Interface variants of an 85-residue minibinder against ThiS

The target was the thiamine biosynthesis protein ThiS from Thermodesulfobacteriota: MIVKLNGKDAELSGKTTVLGLLESRNLPPESVVVEINMEIIPAENYGSTEINDGDHLEILRFVGGG

The starting binder was: GGKPLTPAQTRELKEAAFRYAETLSEAAREELRRVLIRFFGEDDGELLVKVFERAAKRPGASAAEKRRLLSQVINKMALGKPVIV

This is the structural model for those sequences.
């Protein structure tokens, strides 16, 4: 399926959750804020929130240190 | 990379965010924006105020749910500087 990830097309190999996407990209859930279709997804919902074809995802990662 | 927020800065940011979520007023949004810009700089601050606005206006959320979501966002922001993935 095809989604928009931070304004760019991204192909996902199959049905996945927000948590599955984060794991596949090595993004620690505790360090990111995720929005789907302009709605922030609470961290407790990452494992149960499915990503659908055509969704618009915005992911910010917060990184410390230099 | 950015610096983590101090406990005092985190508390200040939470207070501004909660006030905005409770009132949705233009004045509270501007106060939150000023805090974010002071902590993260103008560009990142402007980006982050929009994140807080979406969290504060979450459809169907109770006041308690909004405060919980805002706290999650702030605790993640306390780790450092935002990077678009």
């Amino acid at each position: 399926m095809i989604v928009k990830l931070n304004g760019k097309d991204a192909e996902l190999s199959g049905k996945t959750t927000v948590l599955g996407l984060l794991e596949s990209r090595n993004l620690p859930p505790e360090s990111v804020v995720v929005e789907i279709n302009m709605e922030i997804i609470p961290a407790e919902n990452y494992g149960s929130t499915e990503i659908n074809d055509g969704d618009h995802l915005e992911i910010l990662r917060f990184v410390g240190g230099g | 990379g950015g610096k983590p927020l101090t406990p005092a800065q985190t508390r200040e940011l939470k207070e501004a965010a909660f006030r905005y979520a409770e009132t949705l007023s233009e004045a509270a949004r501007e106060e939150l924006r000023r805090v974010l810009i002071r902590f993260f700089g103008e560009d990142d601050g402007e980006l982050l105020v929009k994140v807080f606005e979406r969290a504060a206006k979450r459809p169907g959320a109770s006041a308690a749910e909004k405060r919980r979501l805002l706290s999650q966002v702030i605790n993640k922001m306390a780790l450092g500087k935002p990077v678009i993935v």

The site comprised the target strand around I59 to V63 and an adjoining surface, where hydrophobic V33, I40 and P42 lay among acidic E35, E39 and E44. The binder paired its C-terminal strand with the target strand and laid helices 3 and 4 across that surface. All structures and binding effects were computed and would need to be confirmed by experiment. Each trial edited the best binder so far, called the template.

Trial 1 made L69M/V83N. Binder L69, in helix 4, rested against target I40 and P42, while strand residue V83 touched target V63 and paired with the R61 backbone. The variant was predicted to bind far less tightly than the template. M69 kept its contacts, but N83 lost the one to target V63. Either that loss or the more flexible methionine may have been costly.

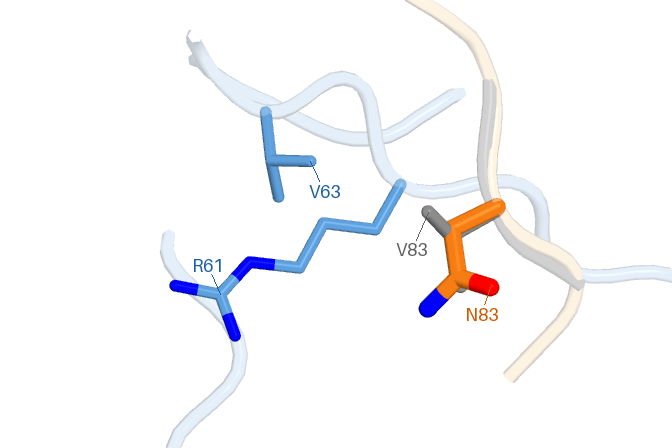
V83N beside target R61 and V63, with the old side chain gray, the new one orange and target residues blue. Dashes in these pictures mark polar contacts in a single prediction; the text follows the consensus of the predictions, so the two can differ.

Trial 2 made P82V/V83L in the strand, where the old residues touched target F62 and V63, respectively. Modelled in complex, the variant was seemingly a weaker binder. Both contacts persisted, but binder L47 left target L60, and binder V85 lost its backbone hydrogen bond to target I59. Proline may have held the strand in a shape suited to pairing.

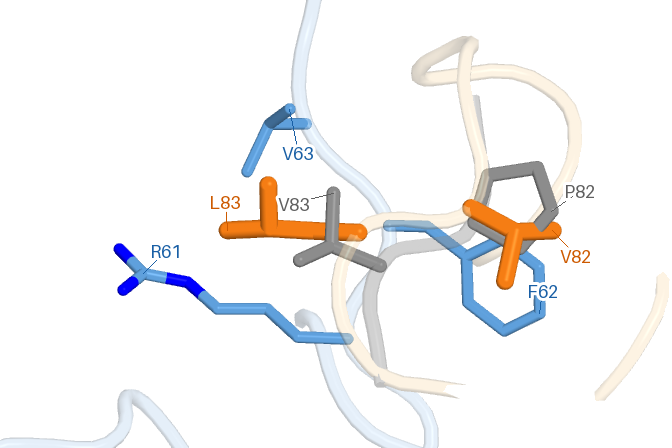
P82V/V83L with target R61, F62 and V63.

Trial 3 made R54K/Q72E. Binder R54, in helix 3, formed a salt bridge with target E35 and touched M38, while Q72, in helix 4, hydrogen-bonded to target E44 and the A43 backbone. The prediction was tighter binding, and the variant became the template. K54 kept the bridge and also reached target I40, and E72 exchanged the E44 bond for contact with target P42. This added packing may have outweighed the polar links lost by binder R58 and R68.

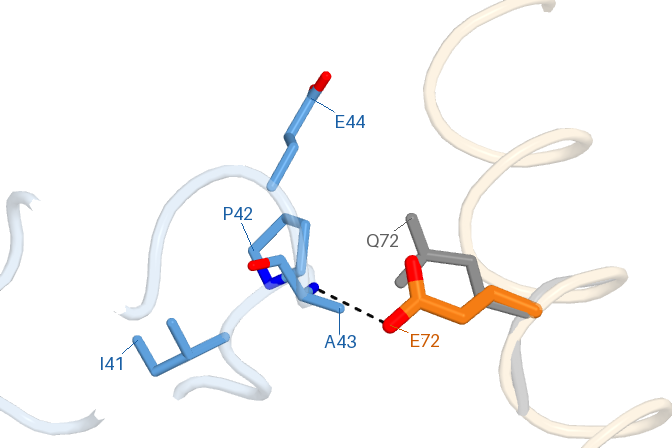
Q72E with target I41, P42, A43 and E44.

Trial 4 made K54W/K81M. Binder K54 met target E35, M38 and I40, and strand residue K81 paired with the target V63 backbone. Computed binding was far looser than the template's. The binder could not be placed reliably, leaving its contacts unknown. Replacing a charge partner of target E35 with a bulky ring was one plausible cause.

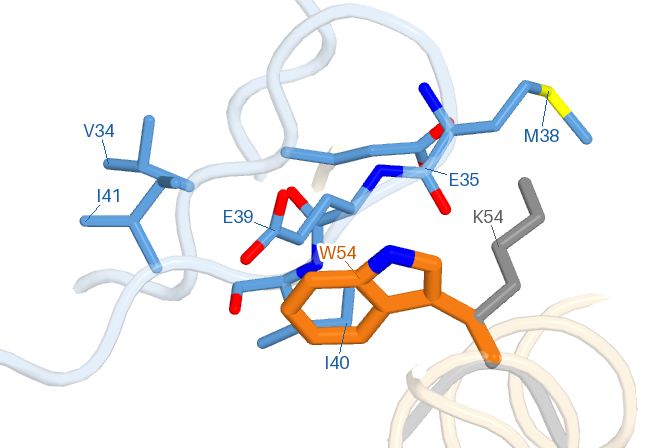
K54W laid onto the template's pose, with target V34, E35 and M38 to I41.

Trial 5 made L69K/P82R, at binder residues that lay against target I40 and P42, and against F62, respectively. In the model, the variant looked like a much worse binder. No dependable arrangement of the complex emerged. Both edits put charge at hydrophobic contacts, where shedding water would probably be expensive.

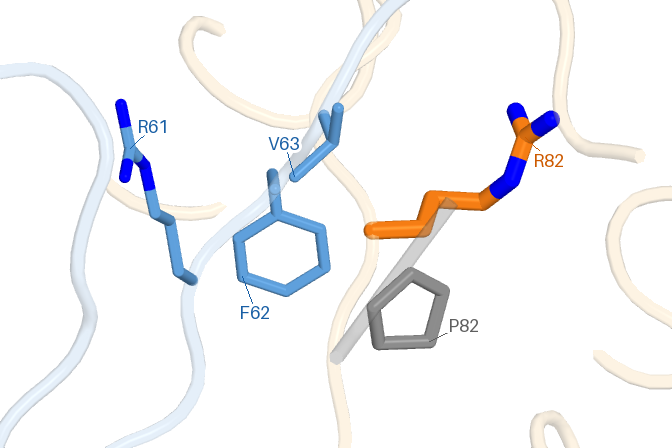
P82R with target R61, F62 and V63.

Trial 6 made L69F/I84R. Binder L69 touched target I40 and P42, and strand residue I84 touched target N6. Predicted binding fell sharply. R84 formed a salt bridge with target E58 and met L60. F69 additionally reached target I41, but binder E72 and V73 lost contact with target P42 and V33, suggesting that the ring wedged helix 4 away.

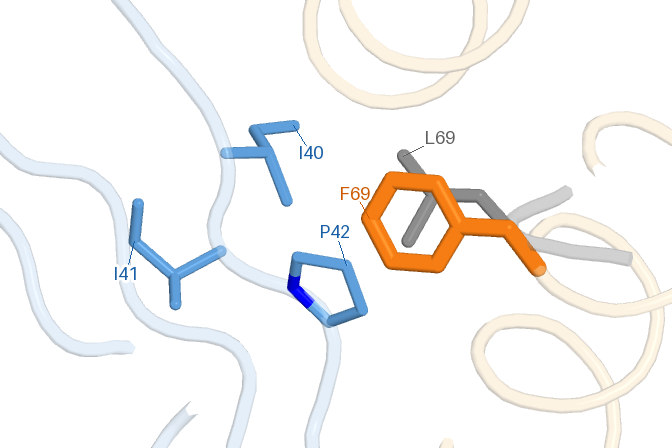
L69F with target I40, I41 and P42.

Trial 7 made G1S/I84R. Binder G1, at the N-terminus, grazed target G65, and I84 touched target N6. The variant was expected to bind more tightly and became the template. S1 only brushed target G66, whereas R84 lay against target N6 and L60 and bridged to E58. That charge pair was the likelier source of the gain, which cast further suspicion on L69F in trial 6.

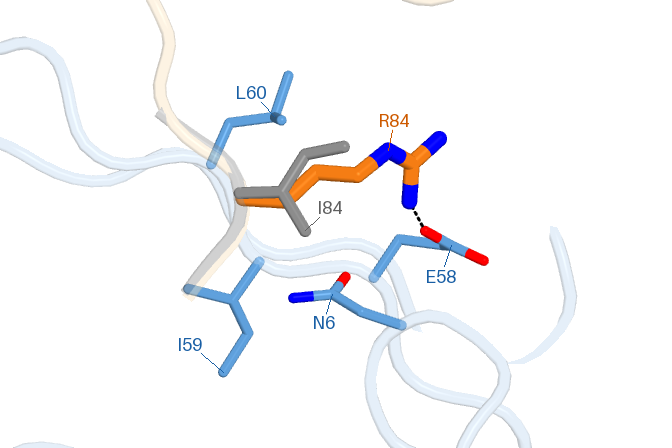
I84R with target N6, E58, I59 and L60.

Trial 8 made V51D/R58K. Binder V51, in helix 3, lightly touched target V33, I40 and L60, while loop residue R58 engaged target E39, P42 and the I40 backbone. The modelled variant appeared to be a weaker binder. D51 sat near the like charge of target E35, K58 kept only the salt bridge to target E39, and binder K54 left target I40. Repulsion and lost contacts could both have contributed.

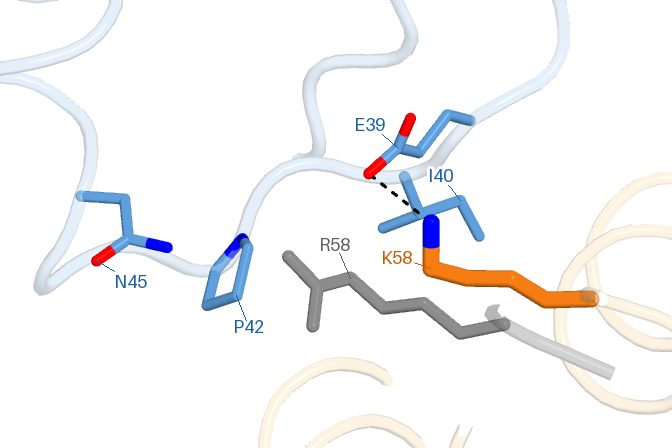
R58K with target E39, I40, P42 and N45.

Trial 9 made L47W/M77Y. Binder L47, in helix 3, touched target L60, and M77, in helix 4, touched target F62. This pair was predicted to bind far more loosely. The complex was too uncertain for contacts to be assigned, but two large rings may have crowded the space between the helices and the target strand.

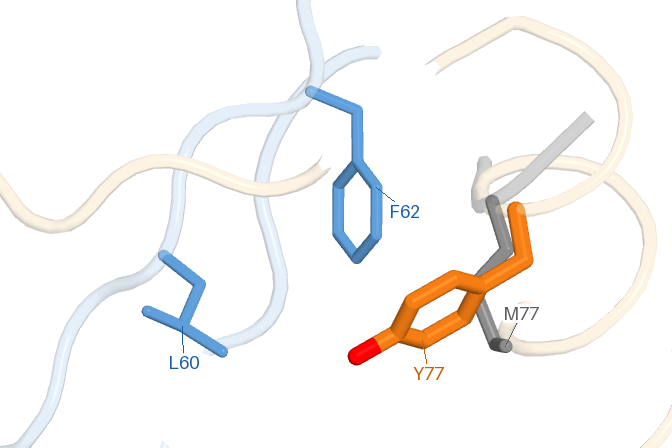
M77Y with target L60 and F62.

Trial 10 made L69F/V85M. Binder L69 met target I40 and P42, and C-terminal V85 met target N6, L27 and I59. By computation, binding was likely much looser than the template's. M85 added contact with target R61 but lacked the hydrogen bond to N6. F69 again reached target I41 as binder V73 left target V33, consistent with excess bulk at position 69.

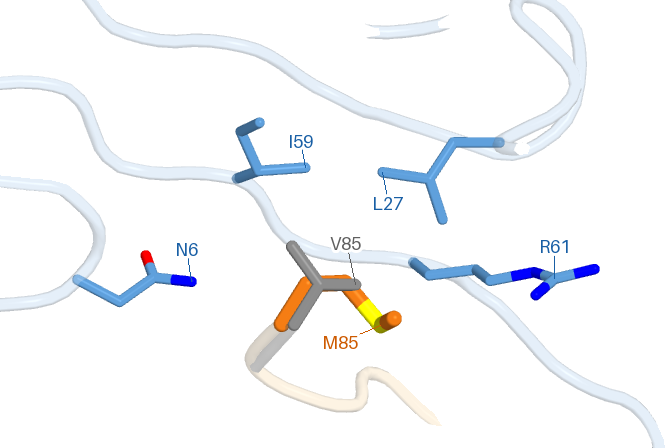
V85M with target N6, L27, I59 and R61.

Trial 11 made A21G/I74V, in helices 1 and 4, where neither residue touched the target consistently. The variant looked like a better binder in the prediction and became the template. The new residues also stayed off the interface, but binder R58, L79 and V83 gained packing against target E39, F62 and V63, respectively, while binder V73 lost target V33. The helices may have settled differently, although the contacts offered no direct explanation.

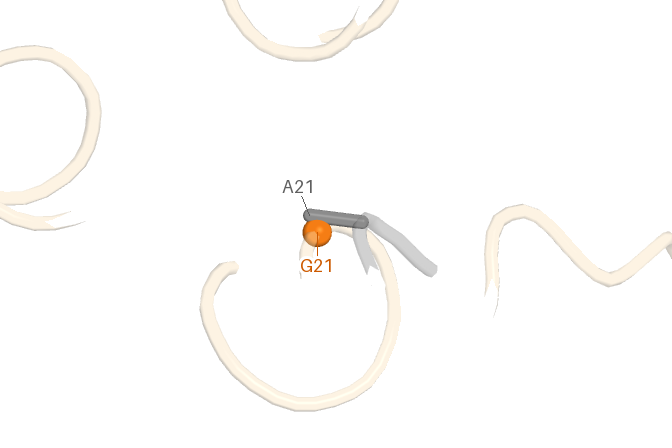
A21G, with no target residue close enough to be drawn.

Trial 12 made E72Q/V83E. Binder E72 touched target P42 and A43, and V83 met target R61 and V63. Predicted binding stayed about level, and the template was kept. Q72 regained the hydrogen bond to target E44. E83 preserved both backbone pairing and packing, suggesting that this position did not require a hydrophobic residue.

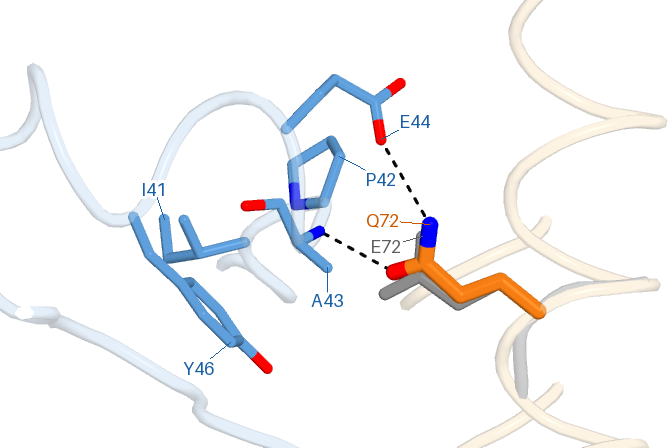
E72Q with target I41 to E44 and Y46.

Trial 13 made K76R/V83Y. Binder K76, in helix 4, lay along target E30, V32 and V33 and hydrogen-bonded to Y46 and the P29 and V32 backbones. Binder V83 met target R61 and V63. The variant was expected to bind about as well as the template, which was retained. R76 traded the target Y46 bond for one to the E30 backbone and reached S31 and F62, while Y83 kept valine's contacts. Either long cation apparently suited these backbone carbonyls.

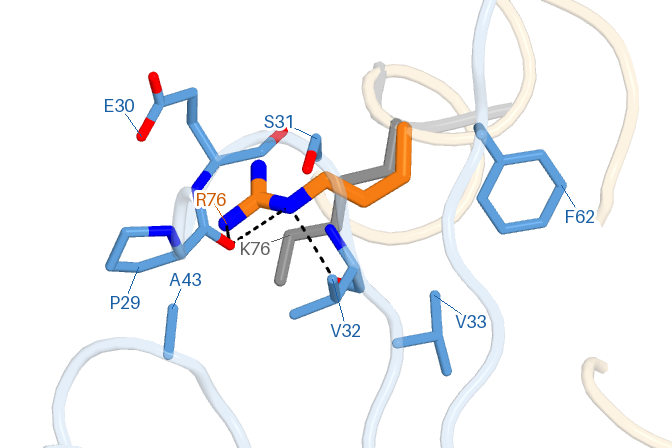
K76R with target P29 to V33, A43 and F62.

Trial 14 made A27E/E72Q. Binder A27, in helix 2, had no lasting target contact, and E72 touched target P42 and A43. The modelled variant seemed no different as a binder and was not adopted. E27 remained outside the interface, and Q72 bonded to target E44 but left P42. This second neutral reversion hinted that R54K had mattered more in trial 3, though it was never tested alone.

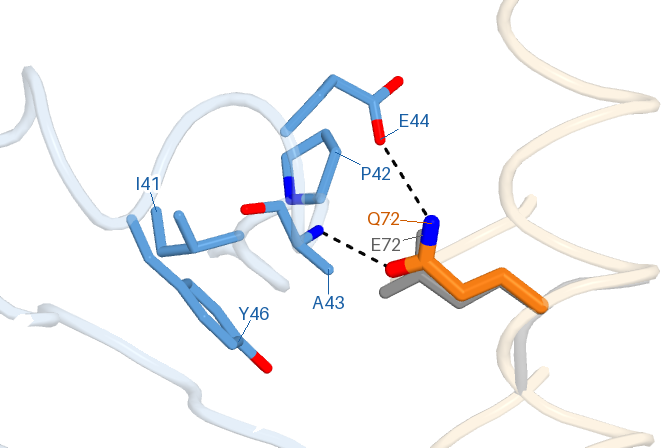
E72Q beside target I41 to E44 and Y46.

Trial 15 made M77F/K81E. Binder M77 touched target F62, and K81 paired with the target V63 backbone. The computed result was looser binding. Both contacts survived and so did not explain the decline, which might have reflected the rigid ring or the reversed charge.

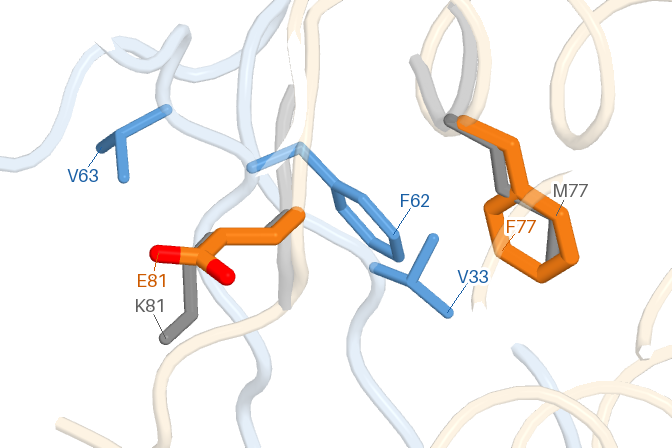
M77F/K81E with target V33, F62 and V63.

Trial 16 made K3E/A61M, at binder loop positions without persistent target contacts. Predicted affinity was on par with the template, which remained in place. E3 grazed target G65, M61 made no stable contact, and binder L69 lost target I40. Both edited sites were probably too peripheral to matter much.

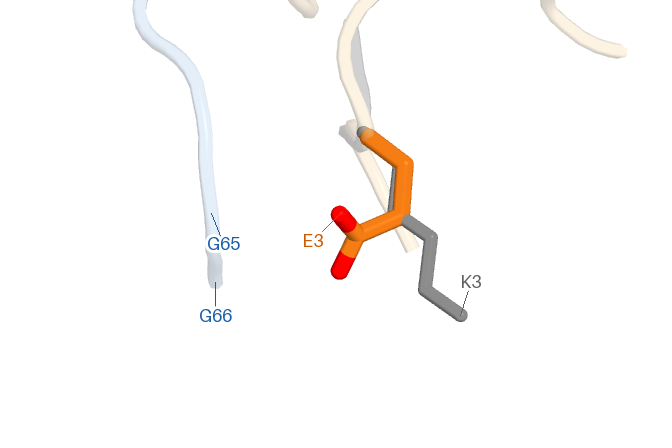
K3E with target G65 and G66.

Trial 17 made M77E/R84K. Binder M77 touched target F62, and R84 bridged to target E58. In the model, the variant looked neither better nor worse and was set aside. E77 still lay against target F62, perhaps through its methylene groups, and K84 touched target N6 instead of E58. The salt bridge thus seemed dispensable in this combination.

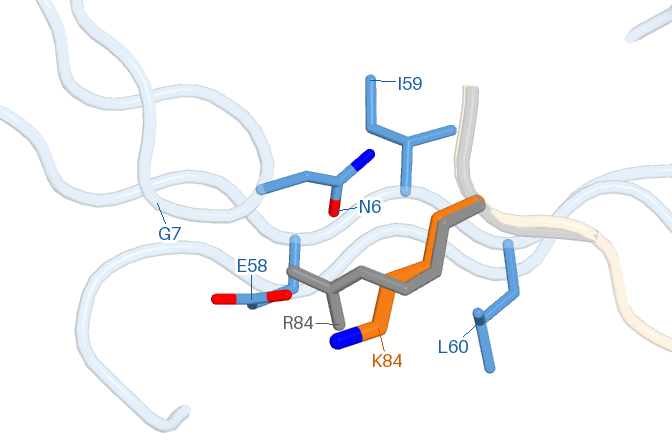
R84K with target N6, G7 and E58 to L60.

Trial 18 made L47M/A55I in helix 3, where the old residues touched target L60 and I40, respectively. Computed binding held roughly steady, and the template stood. Both contacts persisted. Binder V51 and V73 gained packing on target I40 and V33, while binder K54 and R58 lost it on target I40 and P42, changes that may have cancelled.

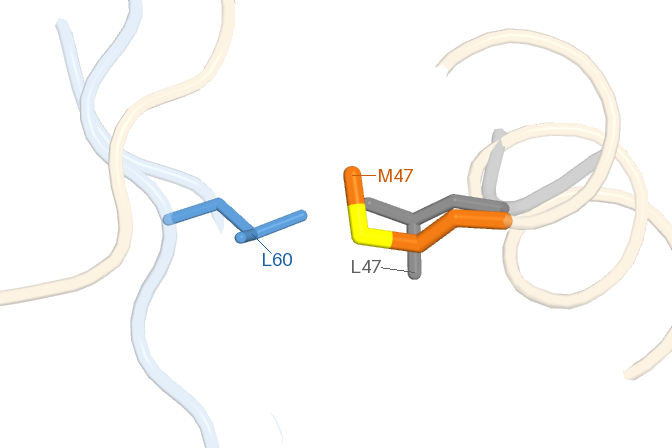
L47M with target L60.

The best design came from trial 11, carried G1S/A21G/R54K/Q72E/I74V/I84R and was predicted to bind far more tightly than the starting binder: SGKPLTPAQTRELKEAAFRYGETLSEAAREELRRVLIRFFGEDDGELLVKVFEKAAKRPGASAAEKRRLLSEVVNKMALGKPVRV

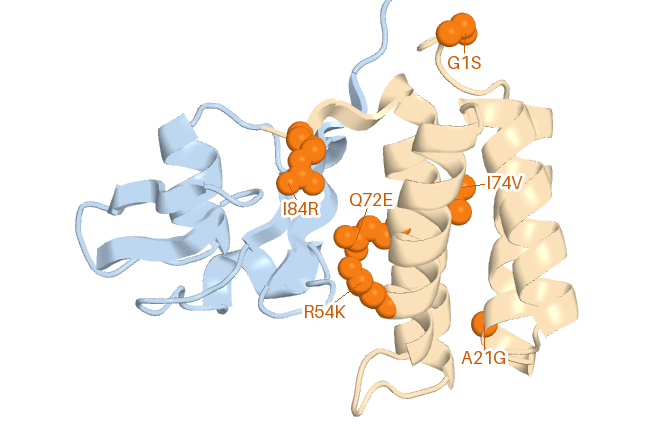
The final complex, with the target pale blue, the binder pale orange and side chains that differ from the start as orange spheres.

Overall, the predictions favored a binder strand paired through positions 81, 83 and 85 with target V63, R61 and I59, keeping proline at 82 against target F62 and a basic residue at 84 near target E58. On the helical side, they favored lysine at 54 for target E35, arginine at 58 for target E39 and the I40 backbone, leucine at 69 for target I40 and P42, and lysine or arginine at 76 for the target P29 and V32 carbonyls. Flexible, nonaromatic side chains at binder positions 47 and 77 suited target L60 and F62, while position 72 accepted glutamate or glutamine, and 83 accepted valine, glutamate or tyrosine.

The predictions disfavored variants with aromatic rings at binder positions 47, 54, 69 or 77, positive charge at 69 or 82, or an acid at 51 beside target E35. Because every trial combined two edits, these preferences for individual positions remained inferences.